The target is a DUF4288 domain-containing protein from Flavobacteriales.

Target sequence: MTTDLKNNIMKKYFGIVLLRTKNETTNNCSFEETYLSIKSQNIDEARTVLEEYGKSCETTYKNQNEDVIVVNFEKIIDVNEFLREETQEKYQELYSRNFQDIESYSKFEKLYSQ

Starting antibody Fv, numbered sequentially along each chain: VH: DVQLQESGPGLVKPSQSLSLTCSVTGYSITRYGNWNWIRQFPGNKLEWMGYIAYKGNTYYNPSLKNRVSITRDTSKNQFFLKLNSVTAEDTARYYCTRQGLRITYWGQGTLVTVSA VL: DIVMTQSQKFMSTSVGDRVSITCKASQNVENMLAWYQQKPGQSPKLLIYSASNRATGVPDRFTGSGSGTDFTLTINNMKSEDLADYFCQQKWLGQYTFGAGTKLELK

Co-folded model of the target and the binder:
């Protein structure tokens, strides 16, 4: 078997990127997590694809008030293989995170700690 | 892979309107970025004509403001250039492009000649 | 309106030379300056973004420097495949204004 045949097997990965939007005129900032399904041969390729996506989102433009807007790629939040293959059931588990205690979760998710 | 392809008439008569289509594959024009028309004149000078941003807002080169409009059809993932009242000085190679900060994508460009 | 000026239309050079191409903005564009390379029959290719960062796949002999109004693209150890037109472009003010270009030729 050639390496090419083994490398044609595609898996599904779940990826999360963080993007920052800054209004350079008002100095207001906002952040957005974008969740993606990625098809790739392995997790390292999936991470590369996810990074290229984040970089491709970077842009500048003027909004309707003619404020200068800058969108930047901050970082990859997570990438993992899909938990389950697609099923015909009513719901499908795509992604999950595990935290060993509530304090670790609270550091991660501020809404819970408030 | 993101690909952009220009289409439209290669010959336009003076005083008429030039209309071009950019067909985009591999990326939704409603996701982050802006979608531009840039033209290159004989002699290789580049001129930015305007863009339609992913949120649908437009911004045009002031030197072309009254003649240019850029629109889109998100269901077909296409965006369009209309340039009114053309003259021979509008003869150029027209590119559609996605202009990011560190990643850009260009079509191969289409030659438009304005001649009687 | 912002004007981007490349004062040299043509530059004659030899393989192995160090070449510097300049671009001047009529007003402050921060570091939002890009450099493009264009070879005959091709669309422009991004070389440098944000004044000094190389785009993916660009050899390290290409360096960008400057900020504000004065910018330089430097090619160290010039190679025959570097013969091309070079354009600066500002992306700061919502107008993506280009310089007129500099054509690099062999002596």
């Amino acid at each position: 078997m050639t390496t090419d045949l083994k490398n044609n097997i595609m898996k599904k990965y779940f990826g999360i990127v963080l993007l920052r939007t800054k209004n350079e005129t008002t100095n207001n900032c906002s952040f957005e997590e974008t969740y993606l399904s990625i098809k790739s041969q392995n997790i390292d390729e999936a991470r590369t694809v996810l990074e290229e996506y984040g970089k491709s989102c970077e842009t500048t433009y003027k909004n309707q008030n003619e404020d200068v807007i800058v969108v930047n790629f901050e970082k990859i939040i997570d990438v993992n293989e899909f938990l389950r293959e697609e099923t015909q059931e009513k719901y499908q588990e795509l992604y999950s995170r595990n935290f060993q205690d509530i304090e670790s979760y609270s550091k991660f998710e501020k809404l819970y700690s408030q | 892979d993101v690909q952009l392809q220009e289409s439209g008439p290669g010959l336009v008569k003076p005083s008429q309107s030039l209309s071009l289509t950019c067909s985009v594959t591999g990326y939704s024009i409603t996701r982050y970025g802006n979608w531009n028309w840039i033209r290159q004149f004989p002699g290789n000078k580049l001129e930015w004509m305007g863009y339609i941003a992913y949120k649908g807002n437009t911004y045009y080169n002031p030197s072309l403001k009254n003649r240019v409009s850029i629109t889109r059809d998100t269901s077909k993932n296409q965006f369009f250039l209309k340039l009114n009242s053309v003259t021979a000085e509008d003869t150029a190679r027209y590119y559609c492009t996605r202009q990011g900060l560190r990643i850009t994508y260009w079509g191969q460009g289409t030659l438009v000649t304005v001649s009687a | 309106d912002i004007v981007m000026t490349q004062s040299q239309k043509f530059m004659s050079t030899s393989v192995g030379d160090r070449v510097s191409i300049t671009c001047k903005a009529s007003q402050n564009v921060e570091n939002m300056l890009a450099w493009y390379q264009q070879k005959p029959g091709q669309s422009p290719k991004l070389l440098i973004y944000s004044a000094s960062n190389r785009a993916t796949g660009v050899p390290d002999r290409f360096t960008g420097s400057g900020s504000g109004t004065d910018f330089t693209l430097t090619i160290n150890n010039m190679k025959s495949e570097d013969l091309a037109d070079y354009f600066c472009q500002q992306k700061w003010l919502g107008q993506y204004t280009f310089g007129a270009g500099t054509k690099l030729e062999l002596k």

Every structure and binding outcome here is computed rather than measured, and may be mistaken.

## Variant 1

We begin with VH K55->Y in CDR-H2 and VH L101->F in CDR-H3. The pair scores below the parent, our running best, which for now is the starting design. Both edits add aromatic rings, but neither antibody is placed reliably on the target, so contacts cannot tell us why.

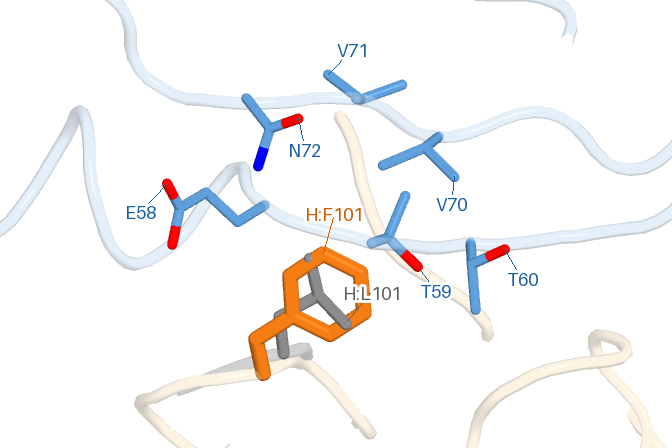
VH L101->F near target E58, T59 and T60, with the old side chain gray, the new one orange and target residues blue. The close-ups each come from a single predicted structure, whose polar contacts are dashed; the text follows the consensus of the predictions, so the two can differ.

## Variant 2

VH G100->R, in CDR-H3, gives a poorer predicted binder. A long, charged side chain replaces flexible glycine and might strain the loop, though with the docking uncertain, that is a guess.

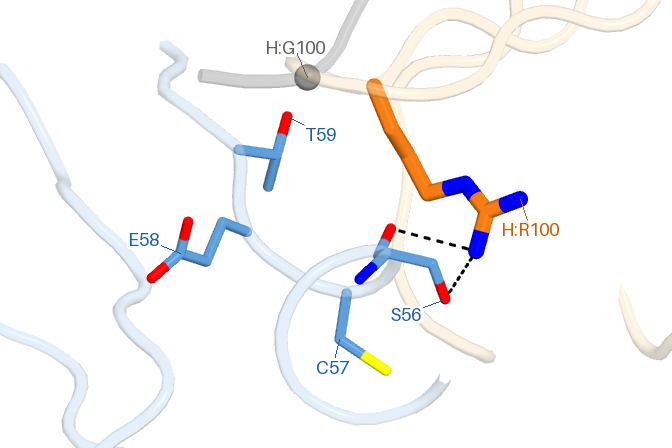
VH G100->R beside target S56, C57, E58 and T59.

## Variant 3

Next come VH Y32->R in CDR-H1 and VH Y51->F in CDR-H2, which together underperform in silico. One tyrosine gives way to a positive charge and the other loses its hydroxyl. We have no dependable contacts for either.

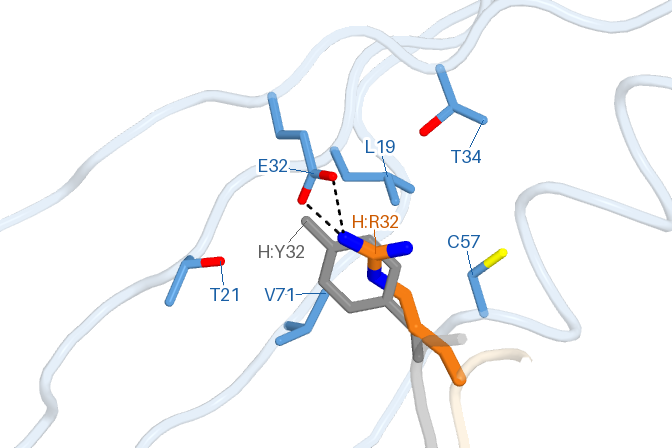
VH Y32->R among target residues including L19, E32 and C57.

## Variant 4

VL K91->W, in CDR-L3, scores about level with the parent, so we keep lysine. Exchanging a charge for a large ring is a substantial chemical change, yet the binding position remains unresolved.

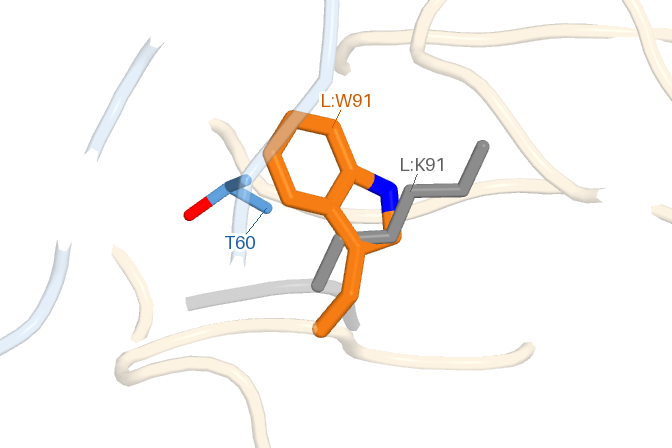
VL K91->W with target T60.

## Variant 5

Combining VH K55->W in CDR-H2 with VL G94->Q in CDR-L3 brings a predicted loss. Again an aromatic at VH 55 arrives with a companion edit and without a settled pose, so we cannot blame the ring itself.

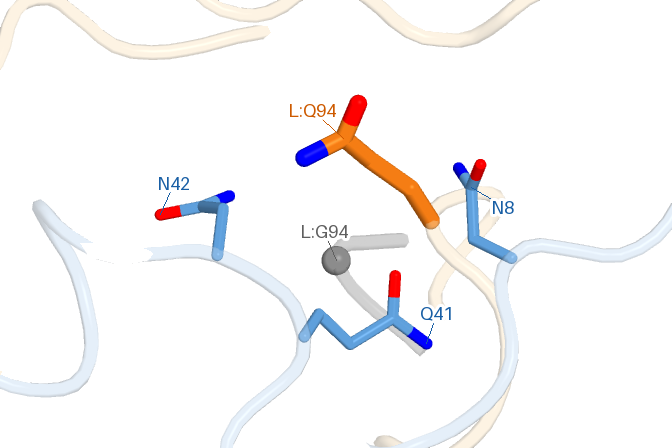
VL G94->Q near target N8, Q41 and N42, with the parent overlaid on the variant's pose.

## Variant 6

VH Y27->Q in CDR-H1 and VH Y54->I in CDR-H2 are jointly disfavored by the calculation. Each removes a tyrosine, which can both pack and hydrogen-bond, but the model is too unsure to show what is lost.

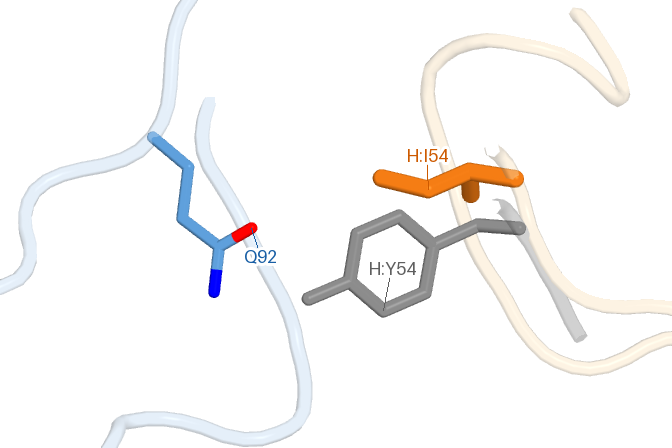
VH Y54->I near target Q92, with the parent overlaid on the variant's pose.

## Variant 7

Now take VH N34->I in CDR-H1 with VH Y59->R in CDR-H2. This scores below the parent. One site turns hydrophobic and the other positive, and there is still no trustworthy interface to interpret.

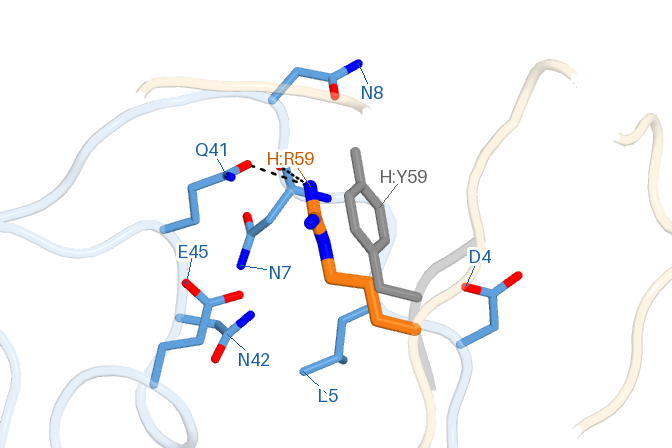
VH Y59->R near target D4, N8 and E45, with the parent superimposed on the variant's pose.

## Variant 8

VH A53->F in CDR-H2 plus VH R102->W in CDR-H3 makes a poorer predicted binder. The extra aromatic bulk does not settle the antibody onto a site, and the cause of the loss stays open.

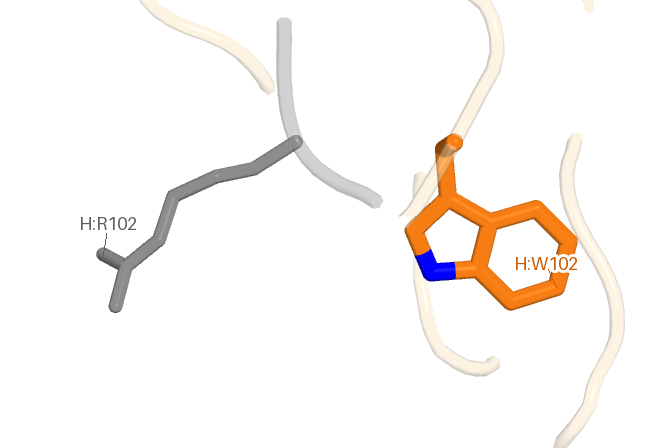
VH R102->W, with the parent overlaid on the variant's pose and no target residue close enough to draw.

## Variant 9

On its own, VL Y96->V in CDR-L3 underperforms in silico. Valine lacks tyrosine's reach and hydroxyl. Either could matter, but the placement is too doubtful to say. Our parent is still the starting design.

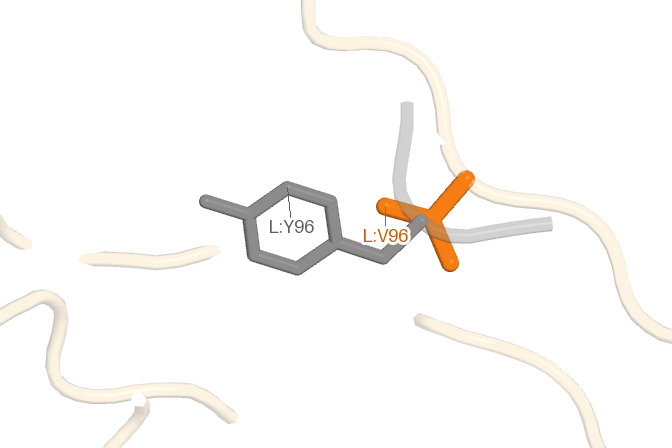
VL Y96->V, with the parent superimposed on the variant's pose and no target residue in drawing range.

## Variant 10

VH Y32->H, in CDR-H1, is a better predicted binder and becomes the parent. For the first time we have a credible pose. The histidine rests against target L19 and C57 and hydrogen-bonds to target E32.

This single edit earns the credit. A compact ring with a hydrogen-bonding nitrogen plausibly suits this partly hydrophobic, partly acidic patch better than tyrosine or the long arginine tried earlier.

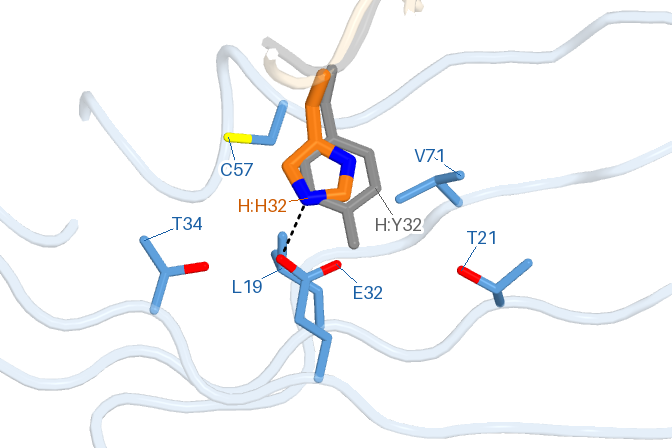
VH Y32->H among target residues including L19, E32 and C57.

## Variant 11

VH Y59->D in CDR-H2 and VH G100->E in CDR-H3 produce a predicted loss. Aspartate still touches target K62, but loses tyrosine's hydrogen bond to it and sits near the like charge of target E66.

Glutamate hydrogen-bonds to target T59, which glycine only grazes. Meanwhile, VH Q99 loses its backbone bond to target T59, and VH L101 and R102 lose packing against target T60 and E58, respectively. Repulsion and a disturbed loop may both contribute.

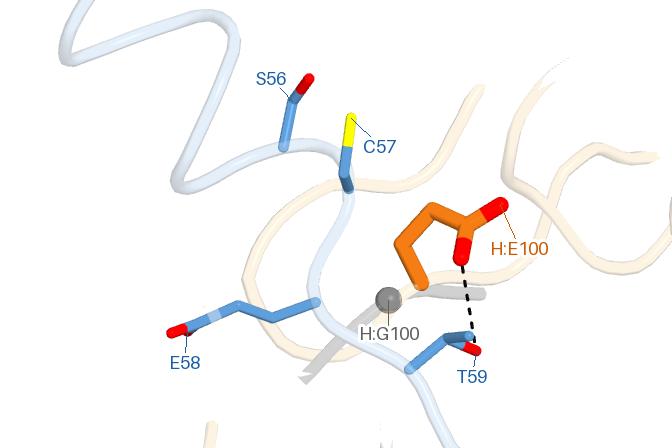
VH G100->E beside target S56, C57, E58 and T59.

## Variant 12

The calculation disfavors VH Y27->P in CDR-H1 paired with VH Y59->L in CDR-H2. In the parent, VH Y27 leans on target Y53, while VH Y59 contacts and hydrogen-bonds to target K62. With both replaced, the pose becomes unreliable. Missing rings or proline's rigid backbone could be responsible.

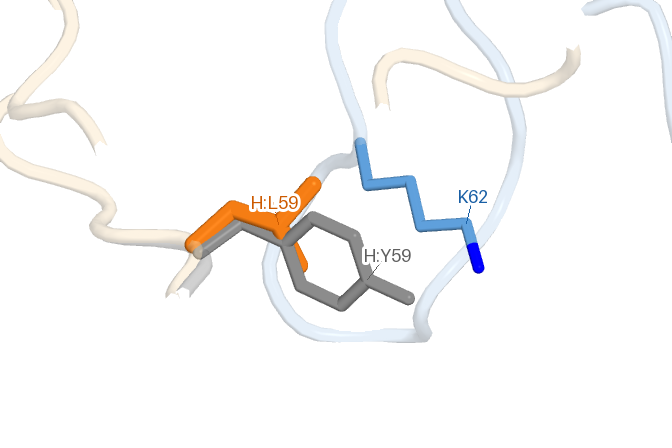
VH Y59->L near target K62, with the variant overlaid on the parent's pose.

## Variant 13

VH N34->L in CDR-H1 and VH N57->D in CDR-H2 score above the parent, and both are carried forward. At VH 34, hydrogen bonds to target T59 and the T60 backbone give way to packing against target T59 and Y61. At VH 57, a bond to the target K62 backbone gives way to contact with target N63 and Q64.

Nearby, VH Y59 switches its hydrogen bond from target K62 to E66, and CDR-H3 loses contacts with target T59. Leucine against an aromatic face may repay the lost bonds, though we cannot separate the edits.

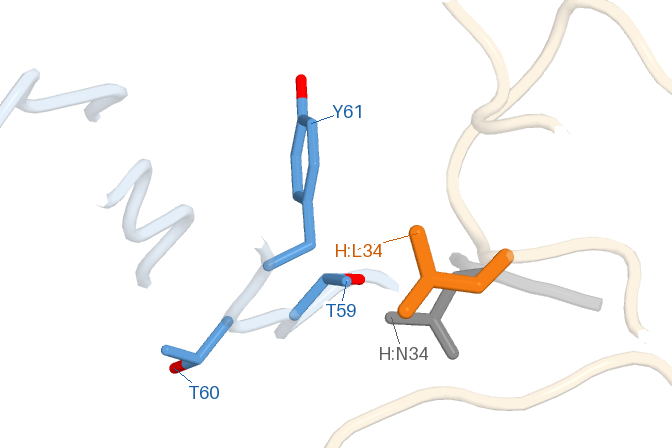
VH N34->L with target T59, T60 and Y61.

## Variant 14

VH H32->Y in CDR-H1, together with VH D57->Y in CDR-H2, brings a large predicted loss. The parent's histidine engages target L19, C57 and E32, and its aspartate meets target N63 and Q64. The variant has no convincing placement at all. That fits the importance of histidine in variant 10, although bulk at VH 57 may also hurt.

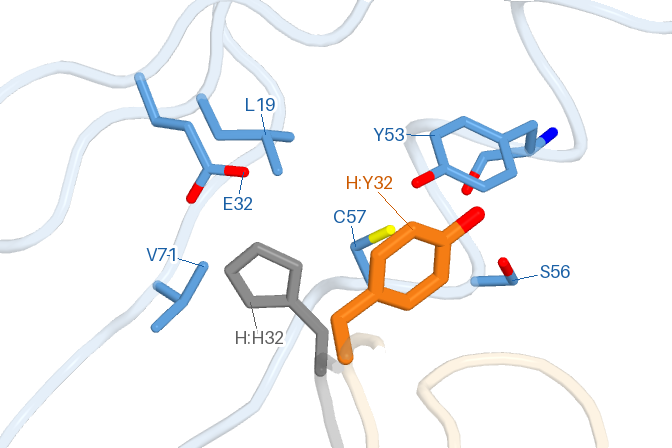
VH H32->Y near target L19, E32 and C57, with the variant overlaid on the parent's pose.

## Variant 15

With VH T58->S in CDR-H2 and VH R98->S in CDR-H3, the design underperforms in silico. Threonine's hydrogen bond to target Q64 fades to a glancing touch, and arginine's faint contact with target S56 disappears.

Farther away, VH H32 gains a bond to the target C57 backbone but lets go of target L19 and E32. The edits therefore seem to shift a neighboring loop too.

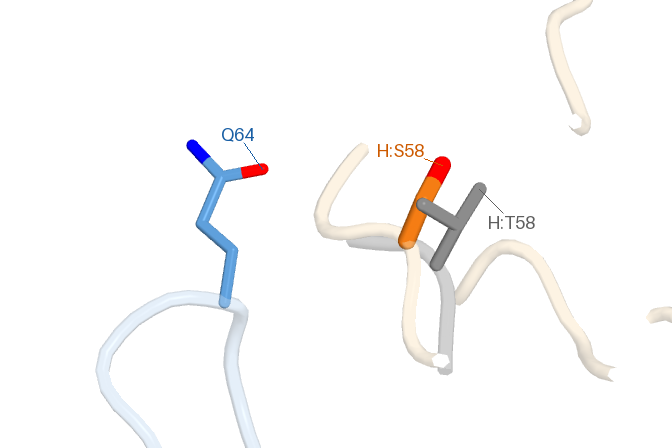
VH T58->S beside target Q64.

## Variant 16

VH R102->K, in CDR-H3, scores below the parent. Arginine forms a salt bridge with target E58 and lies against target K55, despite their like charges. Lysine keeps the bridge, packs against target E58 and leaves K55. Easing that repulsion is evidently not enough. Perhaps contact around target K55 matters, but the contacts give no clear answer.

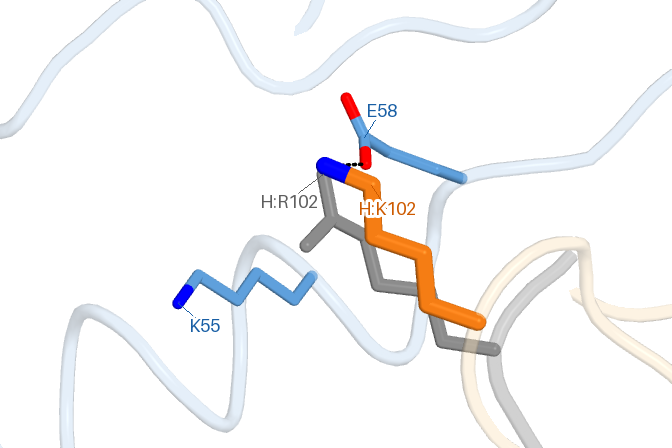
VH R102->K with target K55 and E58.

## Variant 17

VH G100->T and VH R102->S, both in CDR-H3, deliver a predicted gain and give us a new parent. Where glycine merely brushes target E58 and T59, threonine nestles against target S56 and hydrogen-bonds to its backbone. Serine gives up the salt bridge to target E58, removes the positive charge beside target K55 and bonds to that residue's backbone.

Short hydroxyl side chains may fit this helical stretch better than the larger residues tried at either position. Neither edit is tested alone.

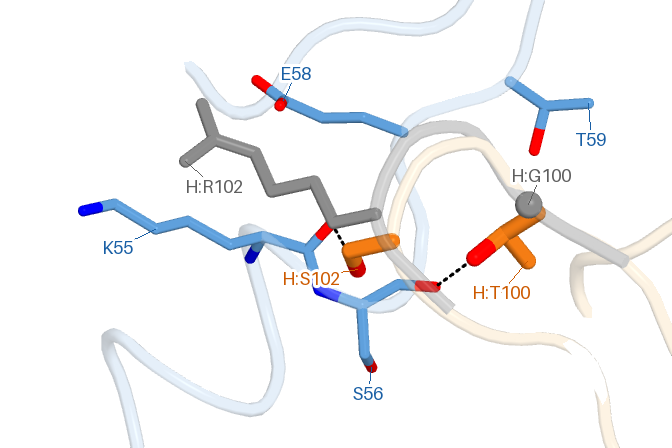
VH G100->T and VH R102->S with target K55, S56, E58 and T59.

## Variant 18

VH Y51->G in CDR-H2 with VL Y96->F in CDR-L3 is a poorer predicted binder. Glycine abandons tyrosine's packing against target Y61 and its bond to the target K62 backbone. Phenylalanine, lacking a hydroxyl, loses the bond to the target T60 backbone.

VH L34 also loses packing against target T59, and VH T58 and Y59 lose their bonds to target Q64 and E66. One or both of the replaced tyrosines probably help brace the wider interface.

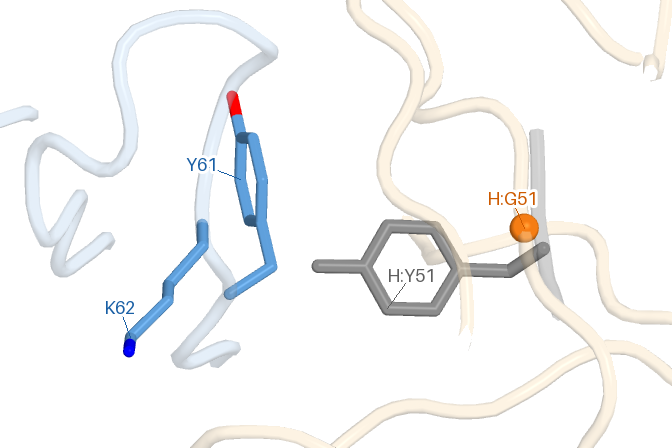
VH Y51->G beside target Y61 and K62.

## What the predictions favor

The best design overall is variant 17, carrying VH Y32->H, N34->L, N57->D, G100->T and R102->S, with VL unchanged. It is a far better predicted binder than the start, with moderate confidence in its modelled interface.

Final sequences: VH: DVQLQESGPGLVKPSQSLSLTCSVTGYSITRHGLWNWIRQFPGNKLEWMGYIAYKGDTYYNPSLKNRVSITRDTSKNQFFLKLNSVTAEDTARYYCTRQTLSITYWGQGTLVTVSA VL: DIVMTQSQKFMSTSVGDRVSITCKASQNVENMLAWYQQKPGQSPKLLIYSASNRATGVPDRFTGSGSGTDFTLTINNMKSEDLADYFCQQKWLGQYTFGAGTKLELK

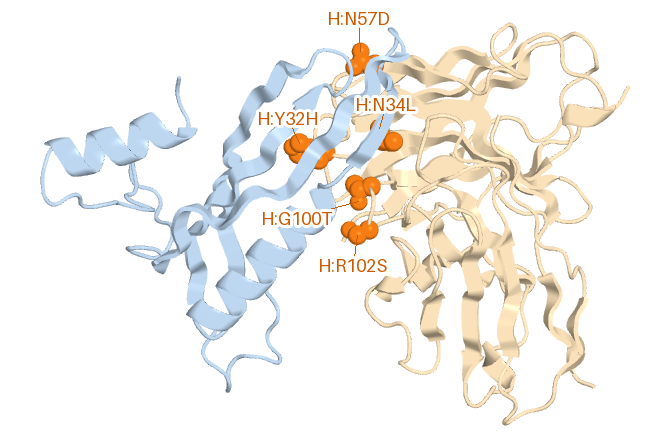
The final complex, with the target pale blue, the binder pale orange and side chains that differ from the start as orange spheres.

So what does this target want? The predictions most clearly favor histidine at VH 32, against target L19, C57 and E32. Next door, VH R31, which is never varied, forms a salt bridge with target E32.

Around target Y61, they favor hydrophobic and aromatic packing from VH L34, Y51, A53 and Y54. Tyrosines at VH 51 and VL 96 bond to the target backbone, while VH D57, T58 and Y59 meet target N63, Q64 and E66. VL L93 covers target K62 and V68.

In CDR-H3, they favor small hydroxyl residues at VH 100 and 102, reaching the backbone of target S56 and K55, with VH L101 and I103 packing alongside.

They argue against stripping out interface tyrosines, placing an acid at VH 59 near target E66, or putting long, charged side chains at VH 100. Much of that evidence comes from paired edits, so treat the advice for any one position as an inference.